A phenylalanine on a helix of phosphopantetheine adenylyltransferase, from Streptococcus equi subsp. zooepidemicus, was the landmark of this binding site. Two helices of a 75-residue minibinder gathered around its ring and the leucines nearby. Every structure and binding outcome here was computed, and none was measured.

The target: MSGKIGLYTGSFDPVTNGHMDMIKRASHLFEHVYVGIFNNPNKQGFFTFELRAQMLREAVCALPNVTVVSAEHGLAVDLARELSVTHLIRGLRNTADFDYEAGLEYFNHRLAPEIETIYLMATHDLQPISSSRIRELIAFRAPITGLVPQAVINQVEKMNENNKKI

The starting binder: MSLGKASLKEQKKVRKELLERAEEAVRKYKATSSEKERRKIARKLAGLYPIFYYIFYGIDLDEEEARELAREALQ

Co-folded model of the target and the binder:
């Protein structure tokens, strides 16, 4: 879409193939897509902020119109304004997400009425994938192949090699 | 004033409104003896956390995380 700039945000702890599906599909719809990673000041992540950003950049490096941006604090709409973003990009996994997303859109519209929010329905096979589930699988040393980008797999393998085997 | 400054004023209003809704939910939860009403309030409170976290931190909480936060607030 000519002149349309998208922003897709999250904690990406870690980035998943669900996130990648959204980013790839958005990259075909927008002239440019920013992927915004935010540090949560109230909660330490499973991966450090630096590792999350690194894995995300590696995961999207082949997408020429996608740029990873990081913010230490602030609102998603403030970052969008700084980047001249025209649209916020959100994923929908199920019907329960719709009610939540309508409430969220209400407040985003109040904060930045010039920025439109668009929604992409999650691909059926990717709907169960969340960072929370991935973190659980990592903790149990269960397979994560097919659920996350190779950058995440590589980092987890490094972590497992540094730990004693049981 | 720049466009960003007008945005900052609205940001403070939204933050205050969300916090007040959460505080009101906690008060109503503690004031009622109805378990049916308590479950309703807990679900409403759990819905506020994902909105707050996305708007102010850019973080998508999942349902389990949101329920955990609501449960802690209602203790």
């Amino acid at each position: 879409m000519s002149g349309k700039i998208g922003l897709y945000t999250g904690s990406f702890d870690p980035v998943t193939n669900g996130h990648m599906d959204m980013i790839k599909r958005a990259s075909h719809l927008f002239e440019h897509v920013y992927v915004g990673i935010f540090n949560n000041p109230n909660k330490q992540g499973f991966f450090t902020f630096e590792l999350r950003a690194q894995m995300l950049r590696e995961a999207v490096c082949a997408l020429p119109n996608v740029t990873v941006v990081s913010a230490e604090h602030g609102l998603a709409v403030d970052l969008a304004r700084e980047l001249s973003v025209t649209h916020l990009i959100r994923g929908l996994r199920n019907t329960a997400d719709f009610d939540y997303e309508a409430g969220l859109e209400y407040f985003n519209h109040r904060l930045a009425p010039e920025i439109e929010t668009i929604y992409l329905m999650a691909t059926h096979d990717l709907q169960p994938i969340s960072s929370s589930r991935i973190r659980e699988l990592i903790a149990f040393r269960a397979p994560i192949t097919g659920l996350v980008p190779q950058a995440v797999i590589n980092q987890v393998e490094k972590m497992n090699e540094n730990n004693k085997k049981i | 004033m720049s466009l960003g400054k007008a945005s900052l004023k609205e940001q403070k209003k939204v933050r205050k409104e969300l916090l007040e809704r959460a505080e009101e939910a906690v008060r109503k939860y503690k004031a009622t003896s109805s378990e049916k009403e308590r479950r309703k309030i807990a679900r409403k409170l759990a819905g506020l956390y994902p909105i707050f976290y996305y708007i102010f931190y850019g973080i998508d909480l999942d349902e389990e995380e949101a329920r955990e936060l609501a449960r802690e607030a209602l203790q």

Each mutant was made from the best binder so far, called the parent, and compared with it.

## V14M and E17W

In the binder's first helix, V14 rested against target residues F107 and L111, while E17 touched F107 and formed a salt bridge with R110. With V14M and E17W together, predicted binding went down, and the parent stayed. No reliable pose emerged. Crowding or the lost charge pair could have been responsible, but neither change was tested alone.

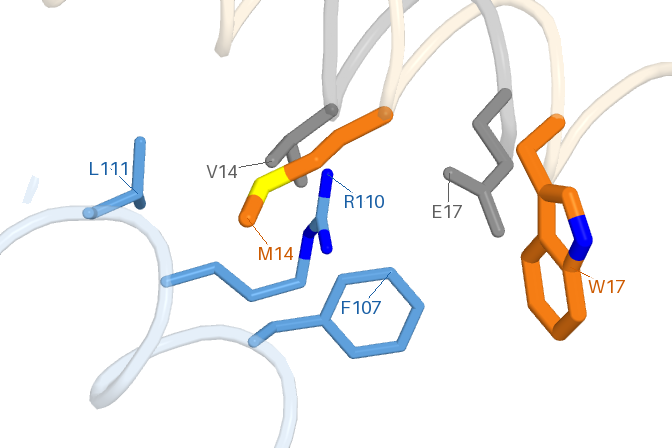
V14M and E17W beside F107, R110 and L111, with old side chains gray, new ones orange and target residues blue. Throughout, dashed lines are the polar contacts of just the one model drawn; a bond that most other predictions lack is treated as absent in the text.

## E10R and Y57L

E10R replaced a first-helix glutamate that paired with target R110 and touched L111, and Y57L replaced a second-helix tyrosine that grazed target G74. The mutant ended up binding worse in the prediction, with no dependable placement. Repulsion between the arginines was plausible, though Y57L may also have contributed.

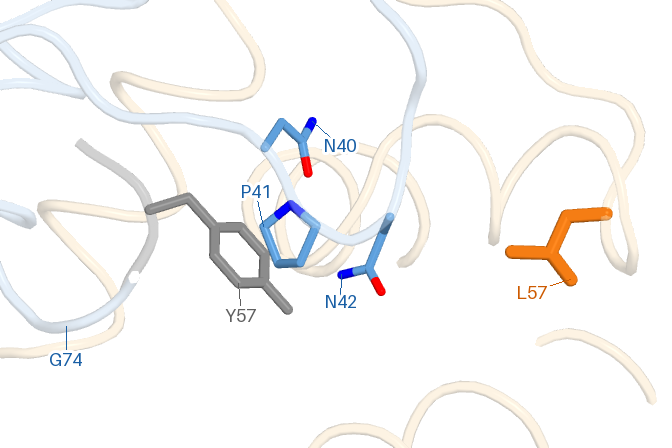
Y57L overlaid on the parent's pose, near target N40, N42 and G74.

## I55E

I55E put a charge in the second helix, where isoleucine had leaned on target L104 and F107. Taken on its own, it appeared to disfavor modelled binding. The binder could not be placed with confidence, probably because burying a carboxylate against oily side chains is costly.

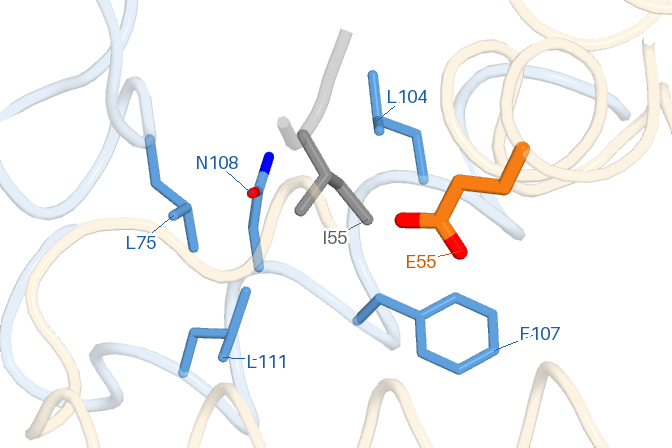
I55E overlaid on the parent's pose, among target L75, L104, F107 and L111.

## L18F

L18F enlarged a first-helix residue lying against target F107. The predicted effect on binding was about nil, so leucine stayed. The new ring met the same neighbor, suggesting that either hydrophobic side chain would serve. Elsewhere, binder D60 gained a hydrogen bond to target S11.

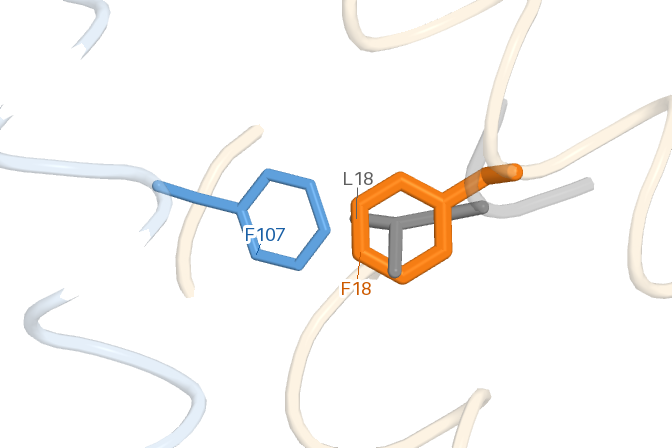
L18F next to target F107.

## Q11R and E64P

Q11R altered a first-helix glutamine that touched target L75 and L111 and hydrogen-bonded to D78. E64P altered a third-helix residue with no steady partner. The short version from the prediction: likely worse binding. The pose was uncertain. Arginine may have fitted poorly, or proline may have disturbed its helix.

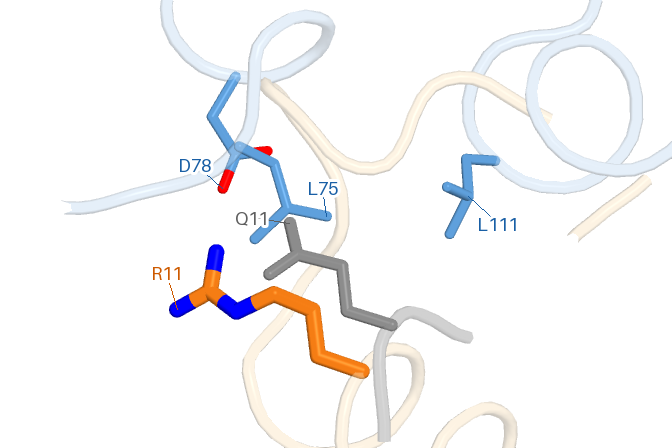
Q11R overlaid on the parent's pose, with target L75, D78 and L111.

## Y54Q

Y54Q removed a second-helix tyrosine that hydrogen-bonded to target T9 and pressed against A76, R90 and L104. With it present, the binder's hold was predicted to tighten, and this mutant became the parent. Glutamine kept all those contacts except A76. A slimmer polar side chain perhaps suited this partly polar spot better.

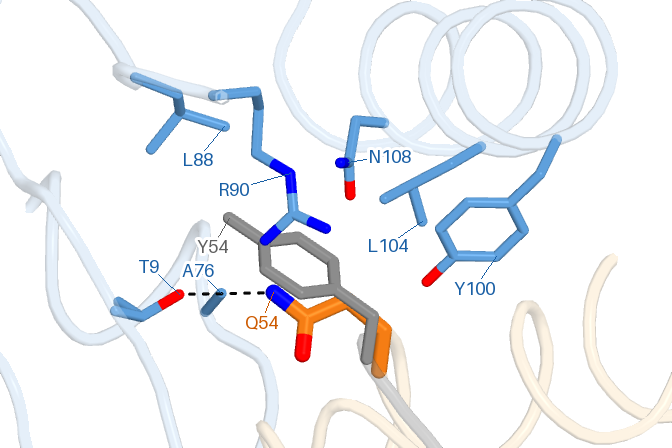
Y54Q among target T9, A76, R90 and L104.

## A6R

A6R lengthened a first-helix alanine that touched target L111 and made a backbone hydrogen bond to D78. Predicted binding went down. Arginine found no steady partner, and the binder shifted, possibly to accommodate its bulk. Binder L19 and A22 replaced V14 against target F107, and binder E10 lost its salt bridge to R110.

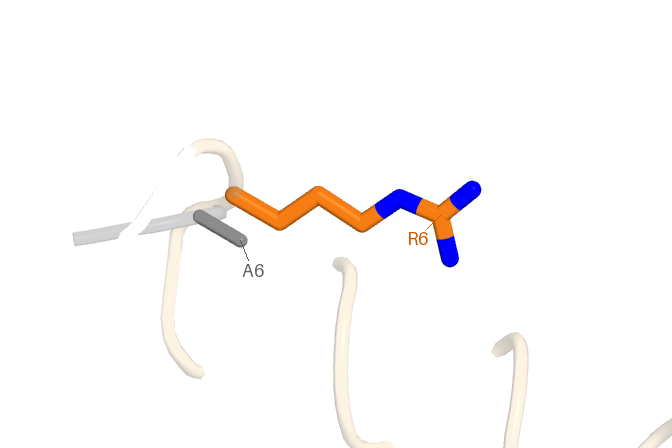
A6R with the parent overlaid on the new pose, and no target residue near enough to draw.

## P50F

P50F replaced a second-helix proline that lay against target Y100 and made a backbone hydrogen bond to it. The mutant ended up with far better predicted binding and became the parent. Phenylalanine reached across target Y100, E101 and L104, while binder I55 gained contact with L111. The ring probably covered surface that proline could not, outweighing losses such as the salt bridge from binder D62 to target R135.

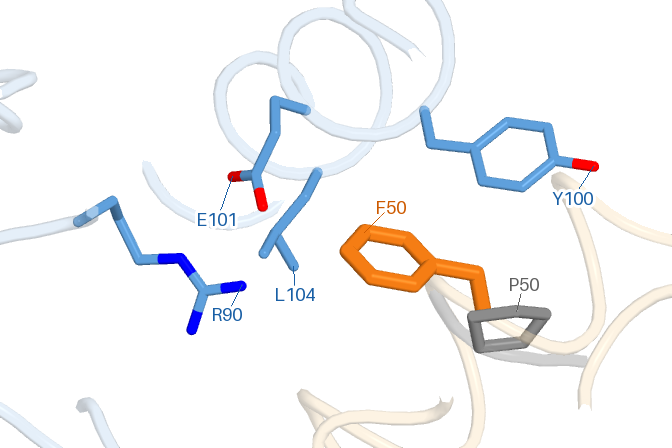
P50F facing target Y100, E101 and L104.

## D62E

D62E lengthened a loop aspartate that hydrogen-bonded to target S132. By itself, it appeared neutral for computed binding and was not kept. Glutamate only brushed target S130, S131 and S132, so the extra reach seemed to buy little.

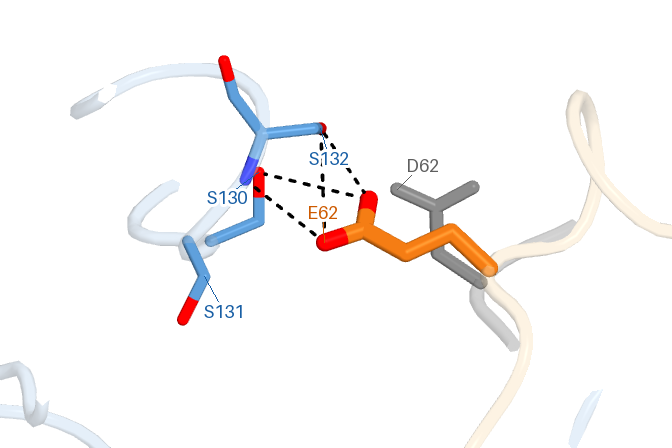
D62E near target S130, S131 and S132.

## D62E and E63G

D62E returned alongside E63G, at the start of the third helix. In the parent, D62 bonded to target S132 and E63 had no steady contact. The pair was predicted to be favorable, and both changes were carried forward.

Binder E62 now hydrogen-bonded to target S130 and S132, while G63 skimmed D97 and Y100. Binder R43 gained contacts with target Y100 and the A96 backbone, and binder R67 paired with target D97. Since D62E alone had been neutral, glycine seemed to matter, by itself or with E62, perhaps by letting the loop settle differently.

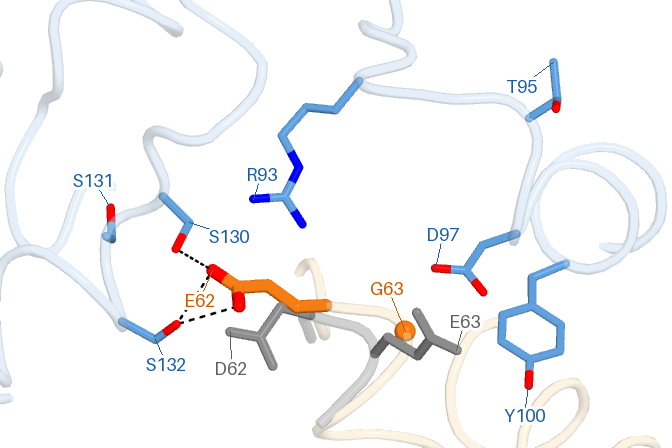
D62E and E63G with target D97, Y100, S130 and S132.

## F50Q

F50Q exchanged the second-helix ring spanning target Y100, E101 and L104 for an amide. In short, the prediction was likely worse binding. Of those partners, glutamine kept only Y100, and binder R43 lost its salt bridges to target D97 and D99. As with proline, the missing ring was a likely explanation.

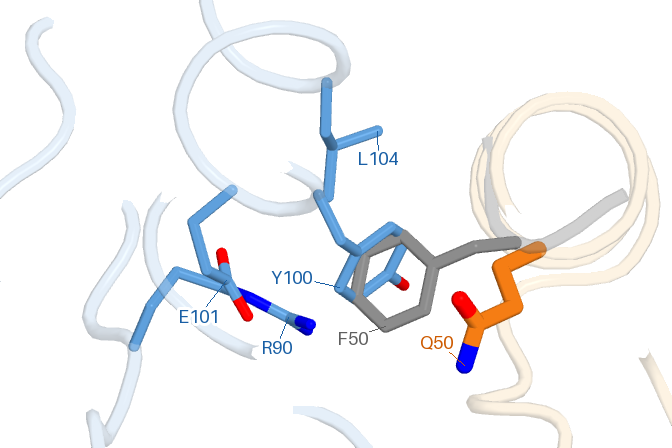
F50Q beside target Y100, E101 and L104.

## I51F

I51F enlarged a second-helix isoleucine nestled against target G103, L104 and F107. With this change in place, the modelled hold loosened sharply. Phenylalanine kept those neighbors and added Y100, but binder E17 left target F107 and binder R43 lost its links to A96 and D97. The ring may have fitted badly enough to disturb the surrounding interface.

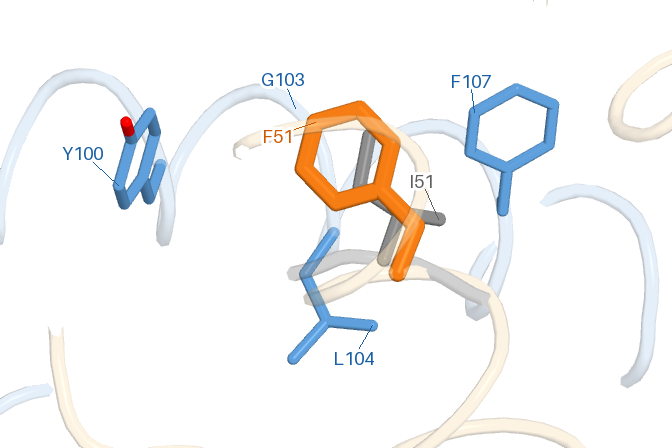
I51F against target Y100, G103, L104 and F107.

## G63P

G63P stiffened the start of the third helix, where glycine had lightly touched target D97 and Y100. Predicted binding fell. Proline grazed those residues and R93, but binder R43 lost contacts with target A96, D97 and Y100. This fitted the idea that position 63 benefited from glycine's backbone freedom.

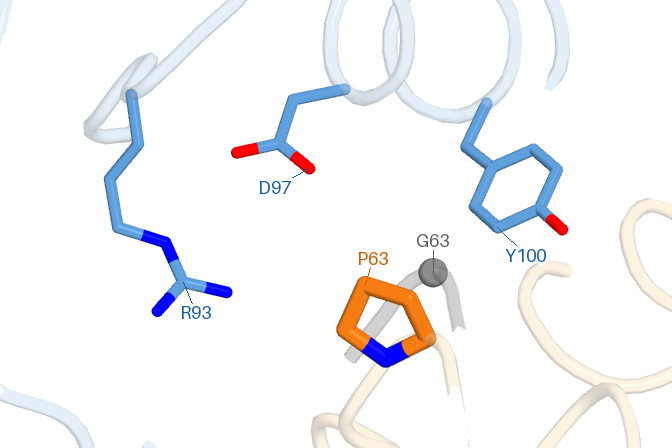
G63P near target R93, D97 and Y100.

## E62Q

E62Q removed the charge from the loop glutamate bonded to target S130 and S132. The binder ended up with weaker expected binding. Glutamine bonded to target R93 instead, and binder R43 lost its salt bridges to D97 and D99. The serine hydroxyls probably preferred a carboxylate, the stronger hydrogen-bond acceptor.

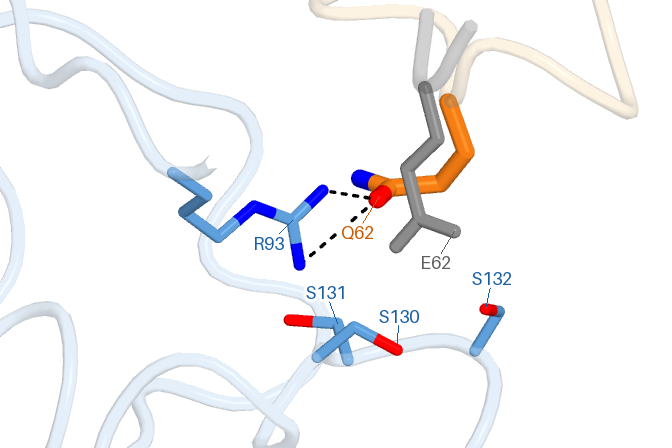
E62Q with target R93, S130 and S132.

## I51L

I51L moved a single branch in the second-helix side chain touching target G103, L104 and F107. On its own, it appeared to strongly disfavor predicted binding. Leucine had the same neighbors, so local contacts did not explain the drop, although binder R43 lost links to target A96, D99 and Y100. Together with I51F, this suggested that isoleucine's exact shape mattered.

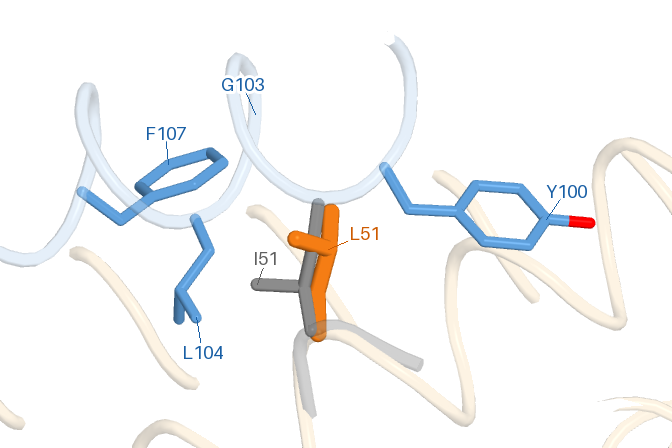
I51L against target G103, L104 and F107.

## I59T

I59T put a smaller, more polar residue in the loop, where isoleucine had rested on target N40. The computed effect on binding was unfavorable. Threonine made only glancing contact with target S11 and N40, and binder R43 lost its pairing with D97. Reduced packing was a plausible cause.

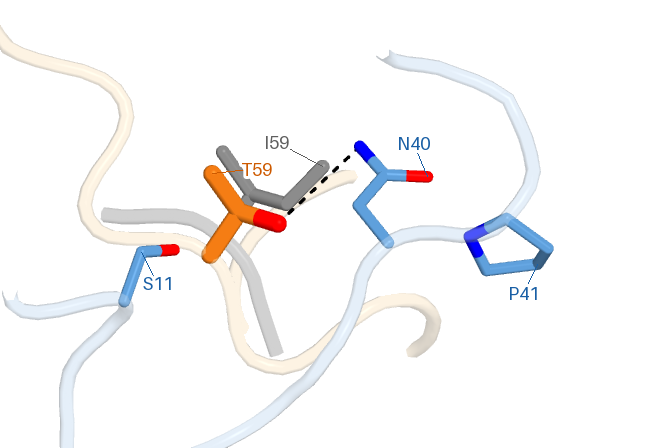
I59T near target S11, N40 and P41.

## F56P

F56P replaced a second-helix ring that sat against target L75. The short version: predicted binding was likely far worse. No convincing pose remained. Proline removed the ring and a backbone hydrogen-bond donor, so both the packing and the helix may have suffered.

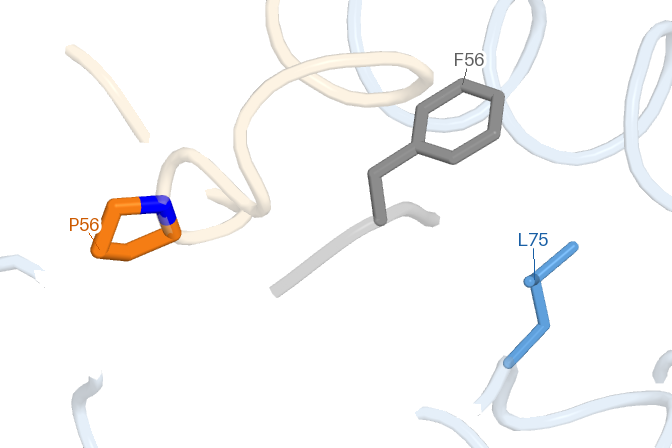
F56P overlaid on the parent's pose, beside target L75.

## L3I

L3I reshaped a loop residue near the binder's N terminus that touched target R81. With it present, the binder's grip was predicted to hold about steady, and the parent stayed. Isoleucine also lay against R81, suggesting that branching mattered little here.

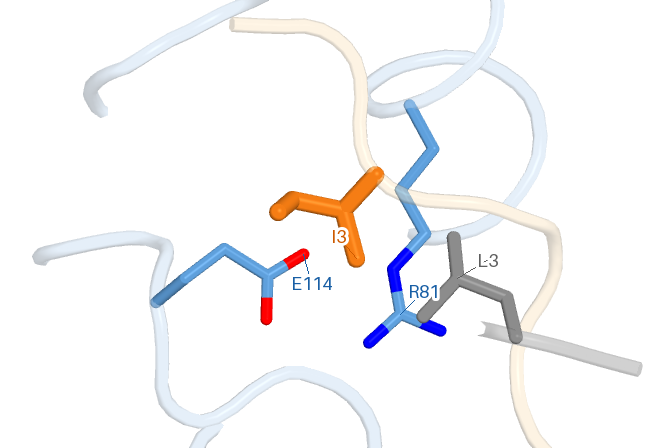
L3I with the parent overlaid on the new pose, near target R81 and E114.

## What the target wanted

The best design carried P50F, Y54Q, D62E and E63G, and its predicted binding was far better than that of the starting binder.

Its sequence: MSLGKASLKEQKKVRKELLERAEEAVRKYKATSSEKERRKIARKLAGLYFIFYQIFYGIDLEGEEARELAREALQ

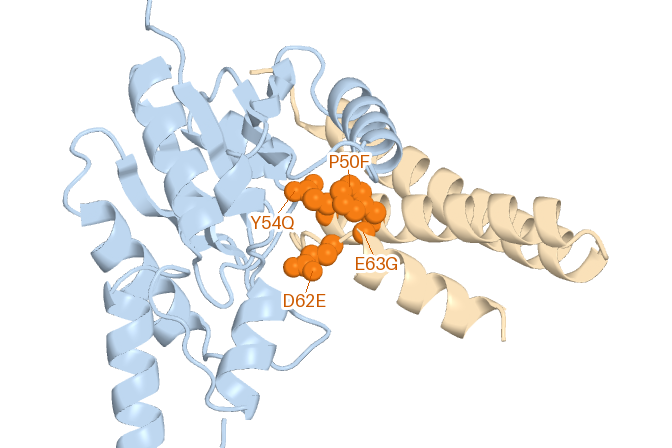
The final complex, with the target pale blue, the binder pale orange and side chains that differ from the start as orange spheres.

The predictions favored a hydrophobic core along the target's Y100, L104, F107 and L111. On the binder, that meant an aromatic ring at 50, isoleucine at 51 and a nonpolar residue at 55, with glutamine preferred over tyrosine at 54. Binder V14 and L18 flanked target F107, while binder F56 and I59 extended the packing to target L75 and N40.

Around that core, the favored design matched polar partners. Binder E10 and E17 paired with target R110, and binder Q11 bonded to target D78. Binder R43 met target D97 and D99, with binder R67 also reaching D97. Glutamate at 62, with glycine at 63, engaged the target's S130 and S132.

The predictions tolerated modest hydrophobic swaps at binder positions 3 and 18. They argued against a negative charge at 55, arginine at 6, threonine at 59, glutamine at 50 or 62, and proline at 63. The largest predicted penalties came from putting proline at 56 and from reshaping I51, even to leucine.